The surface of regulatory protein RecX covered by this binder was mostly helical, with a patch of leucine and alanine side chains among charged and polar residues. The binder was a 93-residue minibinder.

Target sequence: MGDNGAVKVRSLMLEMLARREHSSWELQRKLTVRGYQANLIEAVLAELGRDNLQSDQRFAESYIRSRAERGFGPRRIAAELKERGISEALIADGLIQERNWDSQAMKARSKRFGQALPSSFGERARQMRFLQYRGFTQEQINRALSGIDD

Starting binder sequence: MSEEDKKLAERILEIAEAIGEAGIEENLKKLKELGDKDQEKDVKKFAKEFRKRLKELKEKPNLPDALRFYDAMRARLQRVKLFIENKIKKQEQ

Backbone model:
Amino acid sequence: MGDNGAVKVRSLMLEMLARREHSSWELQRKLTVRGYQANLIEAVLAELGRDNLQSDQRFAESYIRSRAERGFGPRRIAAELKERGISEALIADGLIQERNWDSQAMKARSKRFGQALPSSFGERARQMRFLQYRGFTQEQINRALSGIDD
Amino acid sequence: MSEEDKKLAERILEIAEAIGEAGIEENLKKLKELGDKDQEKDVKKFAKEFRKRLKELKEKPNLPDALRFYDAMRARLQRVKLFIENKIKKQEQ
Repeated sequence: MGDNGAVKVRSLMLEMLARREHSSWELQRKLTVRGYQANLIEAVLAELGRDNLQSDQRFAESYIRSRAERGFGPRRIAAELKERGISEALIADGLIQERNWDSQAMKARSKRFGQALPSSFGERARQMRFLQYRGFTQEQINRALSGIDD
Repeated sequence: MSEEDKKLAERILEIAEAIGEAGIEENLKKLKELGDKDQEKDVKKFAKEFRKRLKELKEKPNLPDALRFYDAMRARLQRVKLFIENKIKKQEQ
């Protein structure tokens, strides 16, 4: 009865985790939508966490790396991780571990606008708005628009 | 970082490479036999990311990142292994 439900929940979670890291919130949401009870989901998640099969820390690290490579900045990534139930401590740790934010801002700018730096006030404002939307910090944006590597 | 920590990180990365490549190969073989193309595709994607990250870490070894890399690799291989075992079990029923 309860063991049969736990076996099904565990099997579904392992299928999802075999494909990629998942946050505990993500797994809870997907299993809740399928109609499983919260206490059963929480019990299976605790088991998987104890066995190191599920980790919010590994999910956050993987998510940050993937999003940064796609040209998104730390402010946007932090908001996305918060929506996915990741603690502020894990978010801060993960963003600090990703040490190339200036390089990522410059890469995102040049991919969208070309290598030439903005030469007019209007073009600089346009590129600033794009990098703000991507979630880079003001310091990162300022350096990317000026072409400073140090 | 001490020279001792750097040497330990390099040793961990060597072990991670050996275990990771062997585990990827074993899991891909079994997934191909099962005909599970979605999981096979995901493990191949993991293999590419694993090799890329390993190369990056070998260029600038550090102990905290080597340990996290090893943990992520072992956890991923174990999750895929358990998925395969469950699927074999279901096919035998």

All structures and effects on binding were a prediction model's best guesses, and none was measured. Each mutant carried one or more swaps in the binder and was compared with the incumbent, the best design up to that point.

## Mutant 1

Glutamine 39, on helix 2, was changed to lysine. The glutamine had hydrogen-bonded to the backbone of target Glu15. Predicted binding was greatly weakened relative to the incumbent. The mutant could not be placed reliably, possibly because it brought a positive charge near target Arg19.

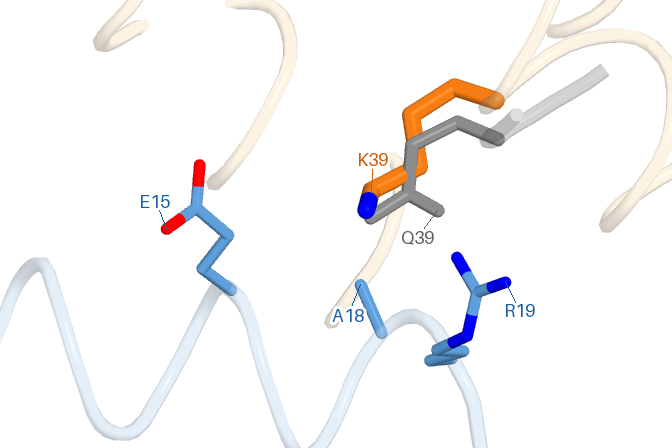
Glutamine 39 (gray) to lysine (orange), with target Glu15, Ala18 and Arg19 (blue). In every panel, a dashed line is a polar contact in that particular model; the discussion ignores those that don't recur across predictions.

## Mutant 2

Aspartate 42 to lysine, on helix 2, accompanied aspartate 71 to alanine, on helix 3. The first aspartate had formed a salt bridge with target Arg19, while the second had paired with target Arg58 and hydrogen-bonded to Asn52. With these swaps, modelled binding got far worse. No dependable complex emerged. Losing both acidic partners of the arginines was a plausible cause, though neither swap was tested alone.

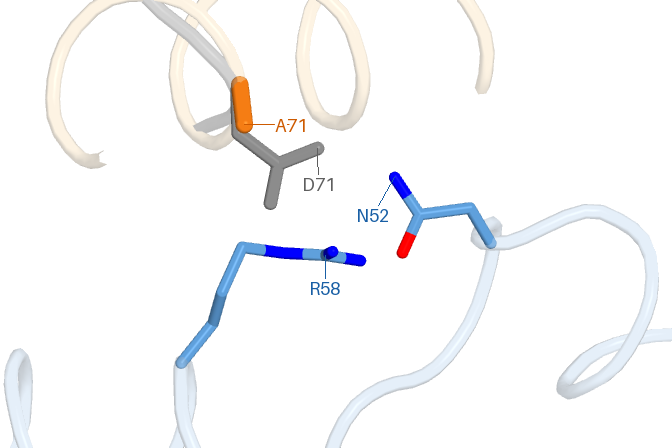
Aspartate 71 to alanine, overlaid on the earlier pose, with target Asn52 and Arg58.

## Mutant 3

Aspartate 71 to glutamate was combined with phenylalanine 83 to leucine, both on helix 3. The aspartate had engaged target Asn52 and Arg58, and the ring had rested against target Glu15 and Ala18. As far as predicted binding went, the pair was about neutral, and it was not kept. Leucine preserved the packing, but glutamate found no steady partner, and binder Arg68 lost its hydrogen bond to target Gln97. Those polar contacts appeared dispensable here.

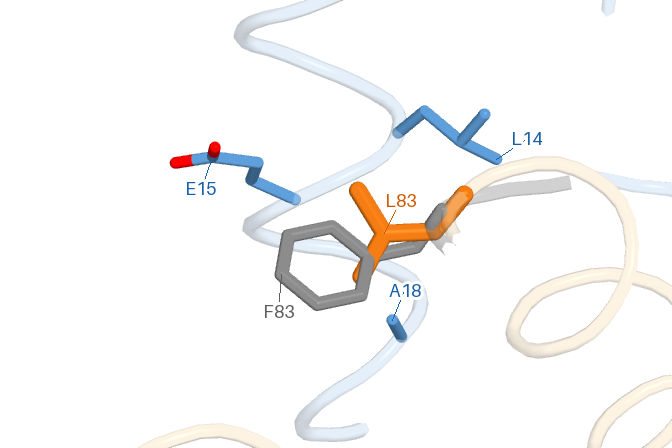
Phenylalanine 83 to leucine, with target Leu14, Glu15 and Ala18.

## Mutant 4

Phenylalanine 83, which lay against target Glu15 and Ala18, was changed to lysine. Bearing this swap, the binder was predicted to bind far less strongly. Its position became uncertain, suggesting that this site needed nonpolar packing more than a charge complementary to target Glu15.

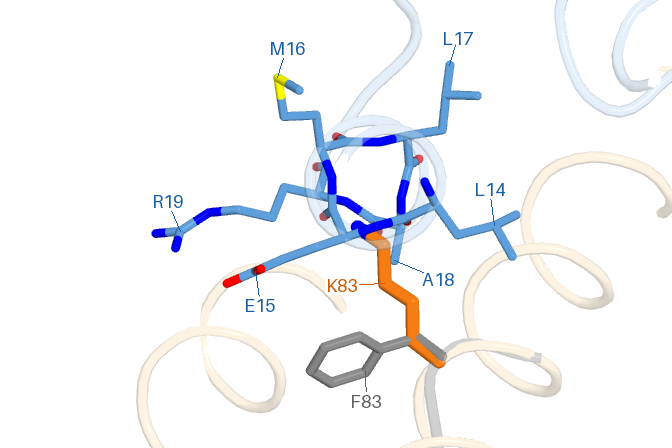
Phenylalanine 83 to lysine, overlaid on the earlier pose, with target Leu14 through Arg19.

## Mutant 5

Leucine 82 to phenylalanine was paired with phenylalanine 83 to histidine. The leucine had contacted target Leu14 and Leu53, and its neighbor had covered target Glu15 and Ala18. Computed binding fell far below that of the incumbent, and no trustworthy arrangement was found. Crowding at position 82 or greater polarity at 83 could have been responsible.

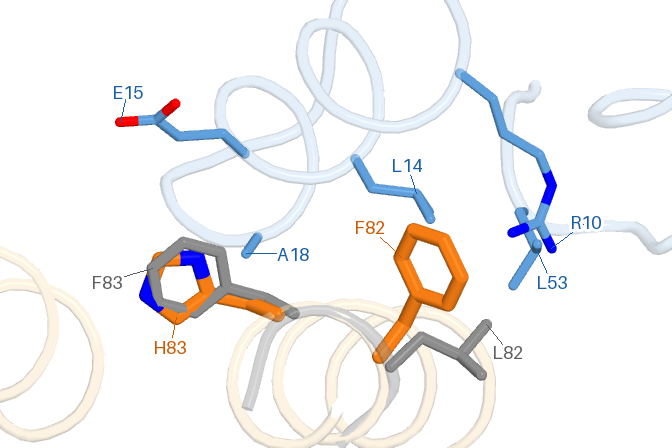
Leucine 82 to phenylalanine and phenylalanine 83 to histidine, overlaid on the earlier pose, with target Leu14, Glu15, Ala18 and Leu53.

## Mutant 6

Glutamine 39, which hydrogen-bonded to the backbone of target Glu15, was changed to asparagine. When it came to this swap, predicted binding got better, and the mutant became the incumbent. The shorter amide gave up the hydrogen bond and only grazed target Ala18 and Arg19. A compact, neutral residue may have suited this spot, but the contacts did not explain the gain.

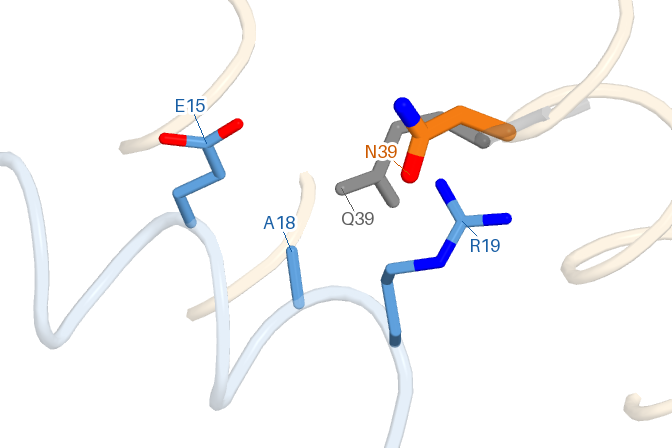
Glutamine 39 to asparagine, with target Glu15, Ala18 and Arg19.

## Mutant 7

Arginine 76, on helix 3, was changed to phenylalanine. The arginine had hydrogen-bonded to the backbone of target Ala18 and Arg19. For modelled binding, the swap was strongly detrimental. The binder had no reliable placement, probably because a phenyl ring could not donate hydrogen bonds to the carbonyls at the end of that target helix.

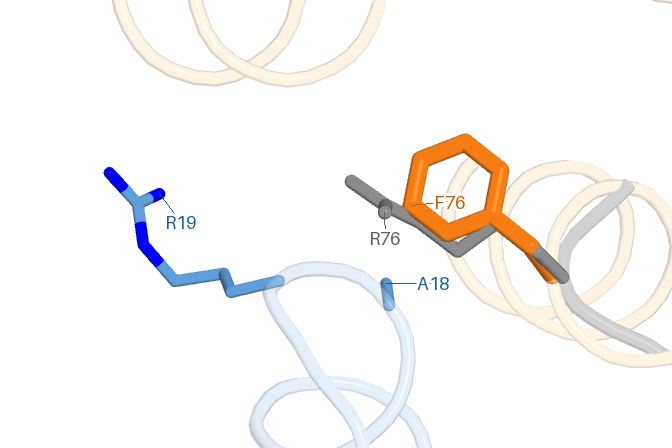
Arginine 76 to phenylalanine, overlaid on the earlier pose, with target Ala18 and Arg19.

## Mutant 8

Phenylalanine 83, seated on target Glu15 and Ala18, was changed to tyrosine. The resulting binder was expected to bind with about unchanged strength, and the incumbent stayed. Tyrosine covered the same residues, as leucine had, consistent with a need for a largely hydrophobic side chain of no exact shape.

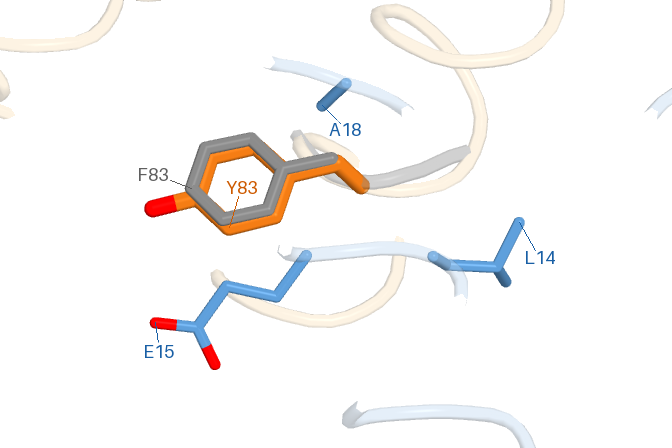
Phenylalanine 83 to tyrosine, with target Leu14, Glu15 and Ala18.

## Mutant 9

Leucine 8, on helix 1 and without lasting target contact, was changed to isoleucine. The prediction was for much weaker binding than the incumbent's. The complex was no longer modelled with confidence. Interface contacts offered no explanation, although a beta-branched side chain might have disturbed the binder's own helix.

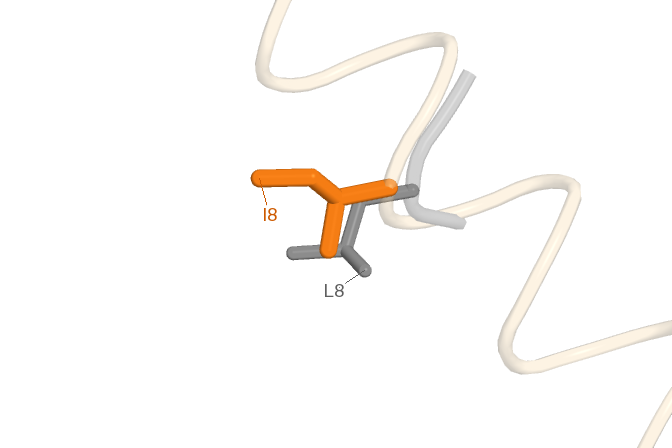
Leucine 8 to isoleucine, with no target residue close enough to draw.

## Mutant 10

Leucine 8 to isoleucine was repeated alongside asparagine 62 to aspartate, in a binder loop. Neither original residue had steadily touched the target. Predicted binding stayed about where it was, and neither swap was retained. Isoleucine remained off the interface, while aspartate lightly brushed target Arg99. The aspartate apparently offset the isoleucine, perhaps through charge attraction, though so marginal a contact hardly explained the recovery.

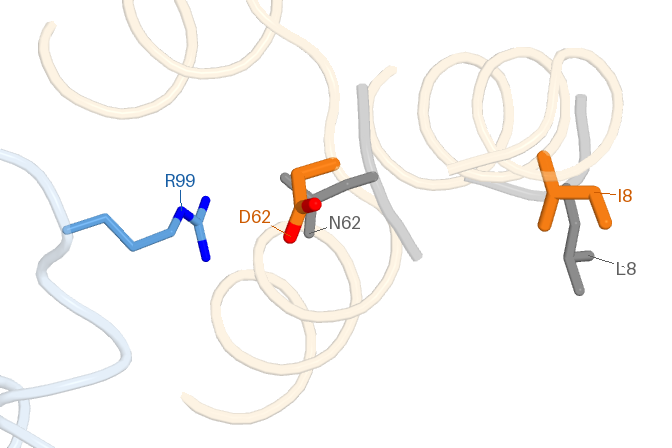
Asparagine 62 to aspartate and leucine 8 to isoleucine, with target Arg99.

## Mutant 11

Arginine 53 to leucine, on helix 2, came with aspartate 71 to glutamate. The arginine had lain against target Arg65 despite their like charges, and the aspartate had engaged target Asn52 and Arg58. As far as computed binding went, the pair was highly detrimental.

Leucine scarcely reached target Arg65, and glutamate kept the hydrogen bond to Asn52 but lost the salt bridge. Binder Glu56 also lost a like-charge approach to target Glu69. Because this glutamate had been tolerated in mutant 3, lost packing at position 53 was the likelier cause, although the backgrounds differed.

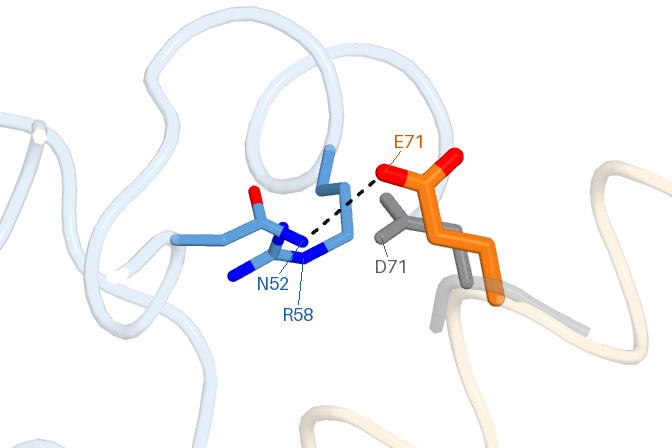
Aspartate 71 to glutamate, with target Asn52 and Arg58.

## Mutant 12

Aspartate 42 to glutamate was combined with alanine 75 to methionine. The aspartate had paired with target Arg19, while the alanine, on helix 3, had just reached target Asn52 and Arg58. Bearing both swaps, the binder was predicted to bind much less strongly. No convincing complex resulted. Methionine may have been too bulky, or the longer acid may have misaligned the salt bridge.

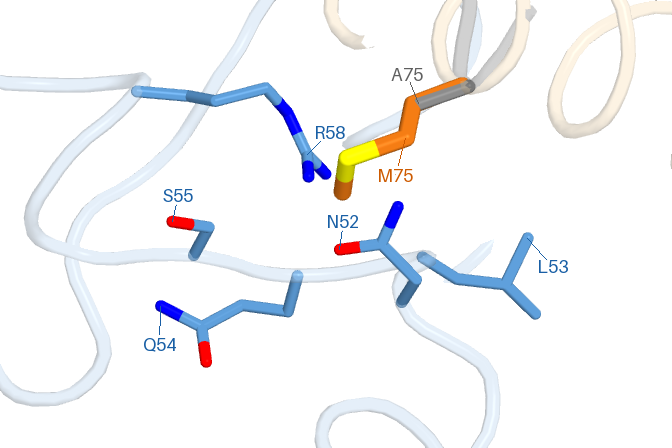
Alanine 75 to methionine, overlaid on the earlier pose, with target Asn52, Leu53 and Arg58.

## Mutant 13

Arginine 79, on helix 3, was changed to asparagine. On the target, the arginine had packed against Leu17 and Leu53, hydrogen-bonded to the Leu17 backbone and paired with Glu21, while lying near the like-charged Arg58. Modelled binding was sharply weakened. Asparagine still touched both leucines and hydrogen-bonded to the Leu53 backbone, so the missing salt bridge and original hydrogen bond probably mattered most.

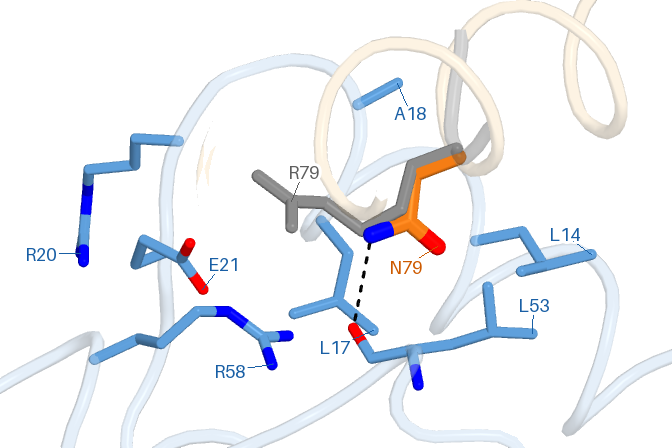
Arginine 79 to asparagine, with target Leu17, Glu21, Leu53 and Arg58.

## Mutant 14

Arginine 53 to asparagine accompanied arginine 79 to glycine. The former had leaned on target Arg65, and the latter had engaged target Leu17, Glu21 and Leu53. Here, predicted binding got far worse. Asparagine only skimmed target Arg65, and glycine made faint contact with target Ala18 and Leu53. Losing binder Arg79 could have sufficed, as in mutant 13, leaving the role of position 53 unresolved.

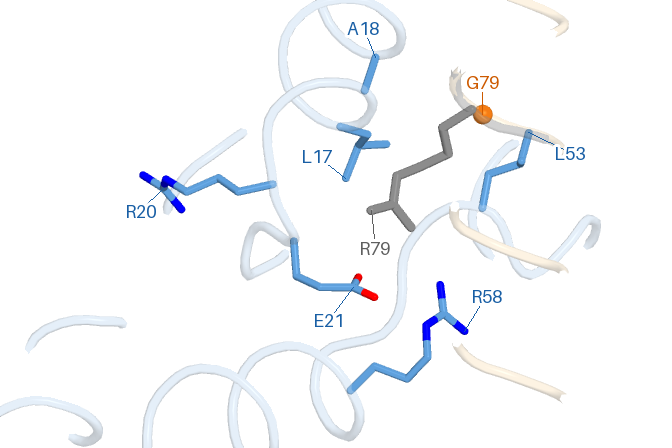
Arginine 79 to glycine, with target Leu17, Ala18, Glu21 and Leu53.

## Mutant 15

Arginine 11 to alanine, on helix 1, was paired with asparagine 86 to leucine, on helix 3. The arginine had no steady target partner, and the asparagine had only grazed target Ser11 and Leu14. For predicted binding, the pair was beneficial, and this mutant became the incumbent. Leucine settled against both target residues, while alanine stayed off the interface. Extended hydrophobic packing was a plausible reason, but neither swap was isolated.

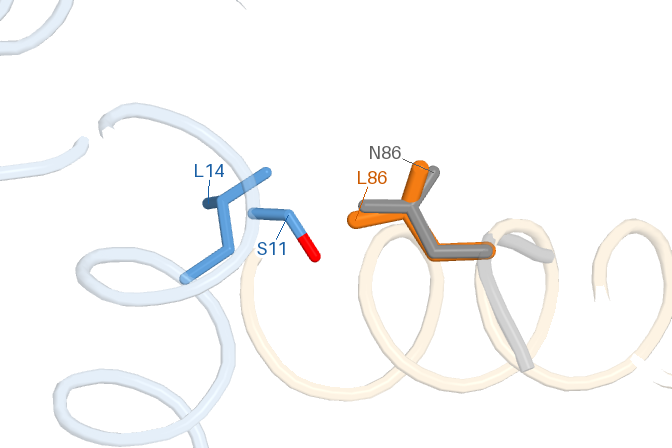
Asparagine 86 to leucine, with target Ser11 and Leu14.

## Mutant 16

Glutamate 25, on helix 1 and lacking a steady target contact, was changed to lysine. With this swap, the binder was expected to bind about as strongly as before, and the incumbent stayed. Lysine likewise found no partner, which probably explained why the charge reversal was tolerated.

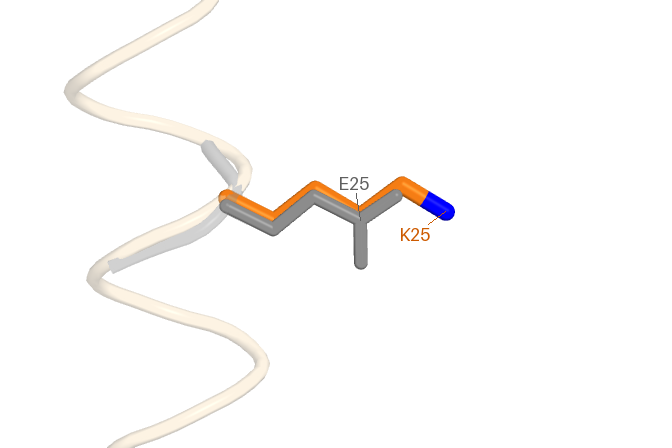
Glutamate 25 to lysine, with no target residue close enough to draw.

## Final design and target preferences

The best design was mutant 15, carrying arginine 11 to alanine, glutamine 39 to asparagine and asparagine 86 to leucine. Its interface was modelled with confidence, and its predicted binding was far better than the starting design's.

Final binder sequence: MSEEDKKLAEAILEIAEAIGEAGIEENLKKLKELGDKDNEKDVKKFAKEFRKRLKELKEKPNLPDALRFYDAMRARLQRVKLFIELKIKKQEQ

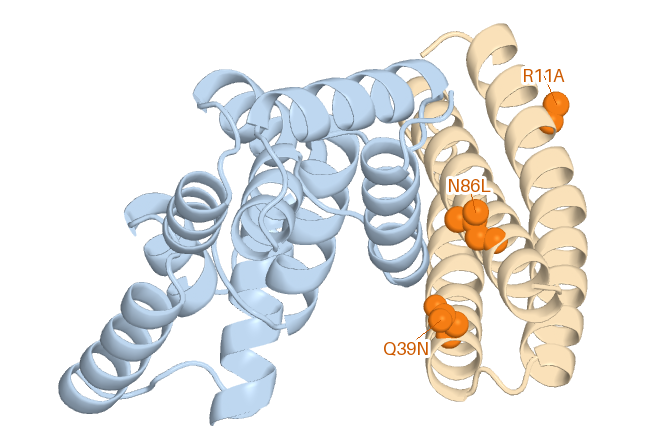
The final complex, with the target pale blue, the binder pale orange and the changed side chains as orange spheres.

The predictions favored an interface carried by binder helix 3. They preferred arginine at 76, for the backbone of target Ala18 and Arg19, and at 79, for target Leu17 and Glu21. Hydrophobic binder residues Val80, Leu82, Phe83 and Leu86 covered the target patch around Leu14, Ala18 and Leu53, and position 83 also accepted tyrosine or, in a double swap, leucine. On helix 2, a short, neutral amide fared best at 39. Support for keeping binder Asp42, Arg53, Ala75 and Leu82 came only from double swaps, and the salt bridge at 71 appeared dispensable in one of them.

The predictions disfavored lysine at 39 or 83, isoleucine alone at 8, and every tested replacement of binder Arg76 or Arg79.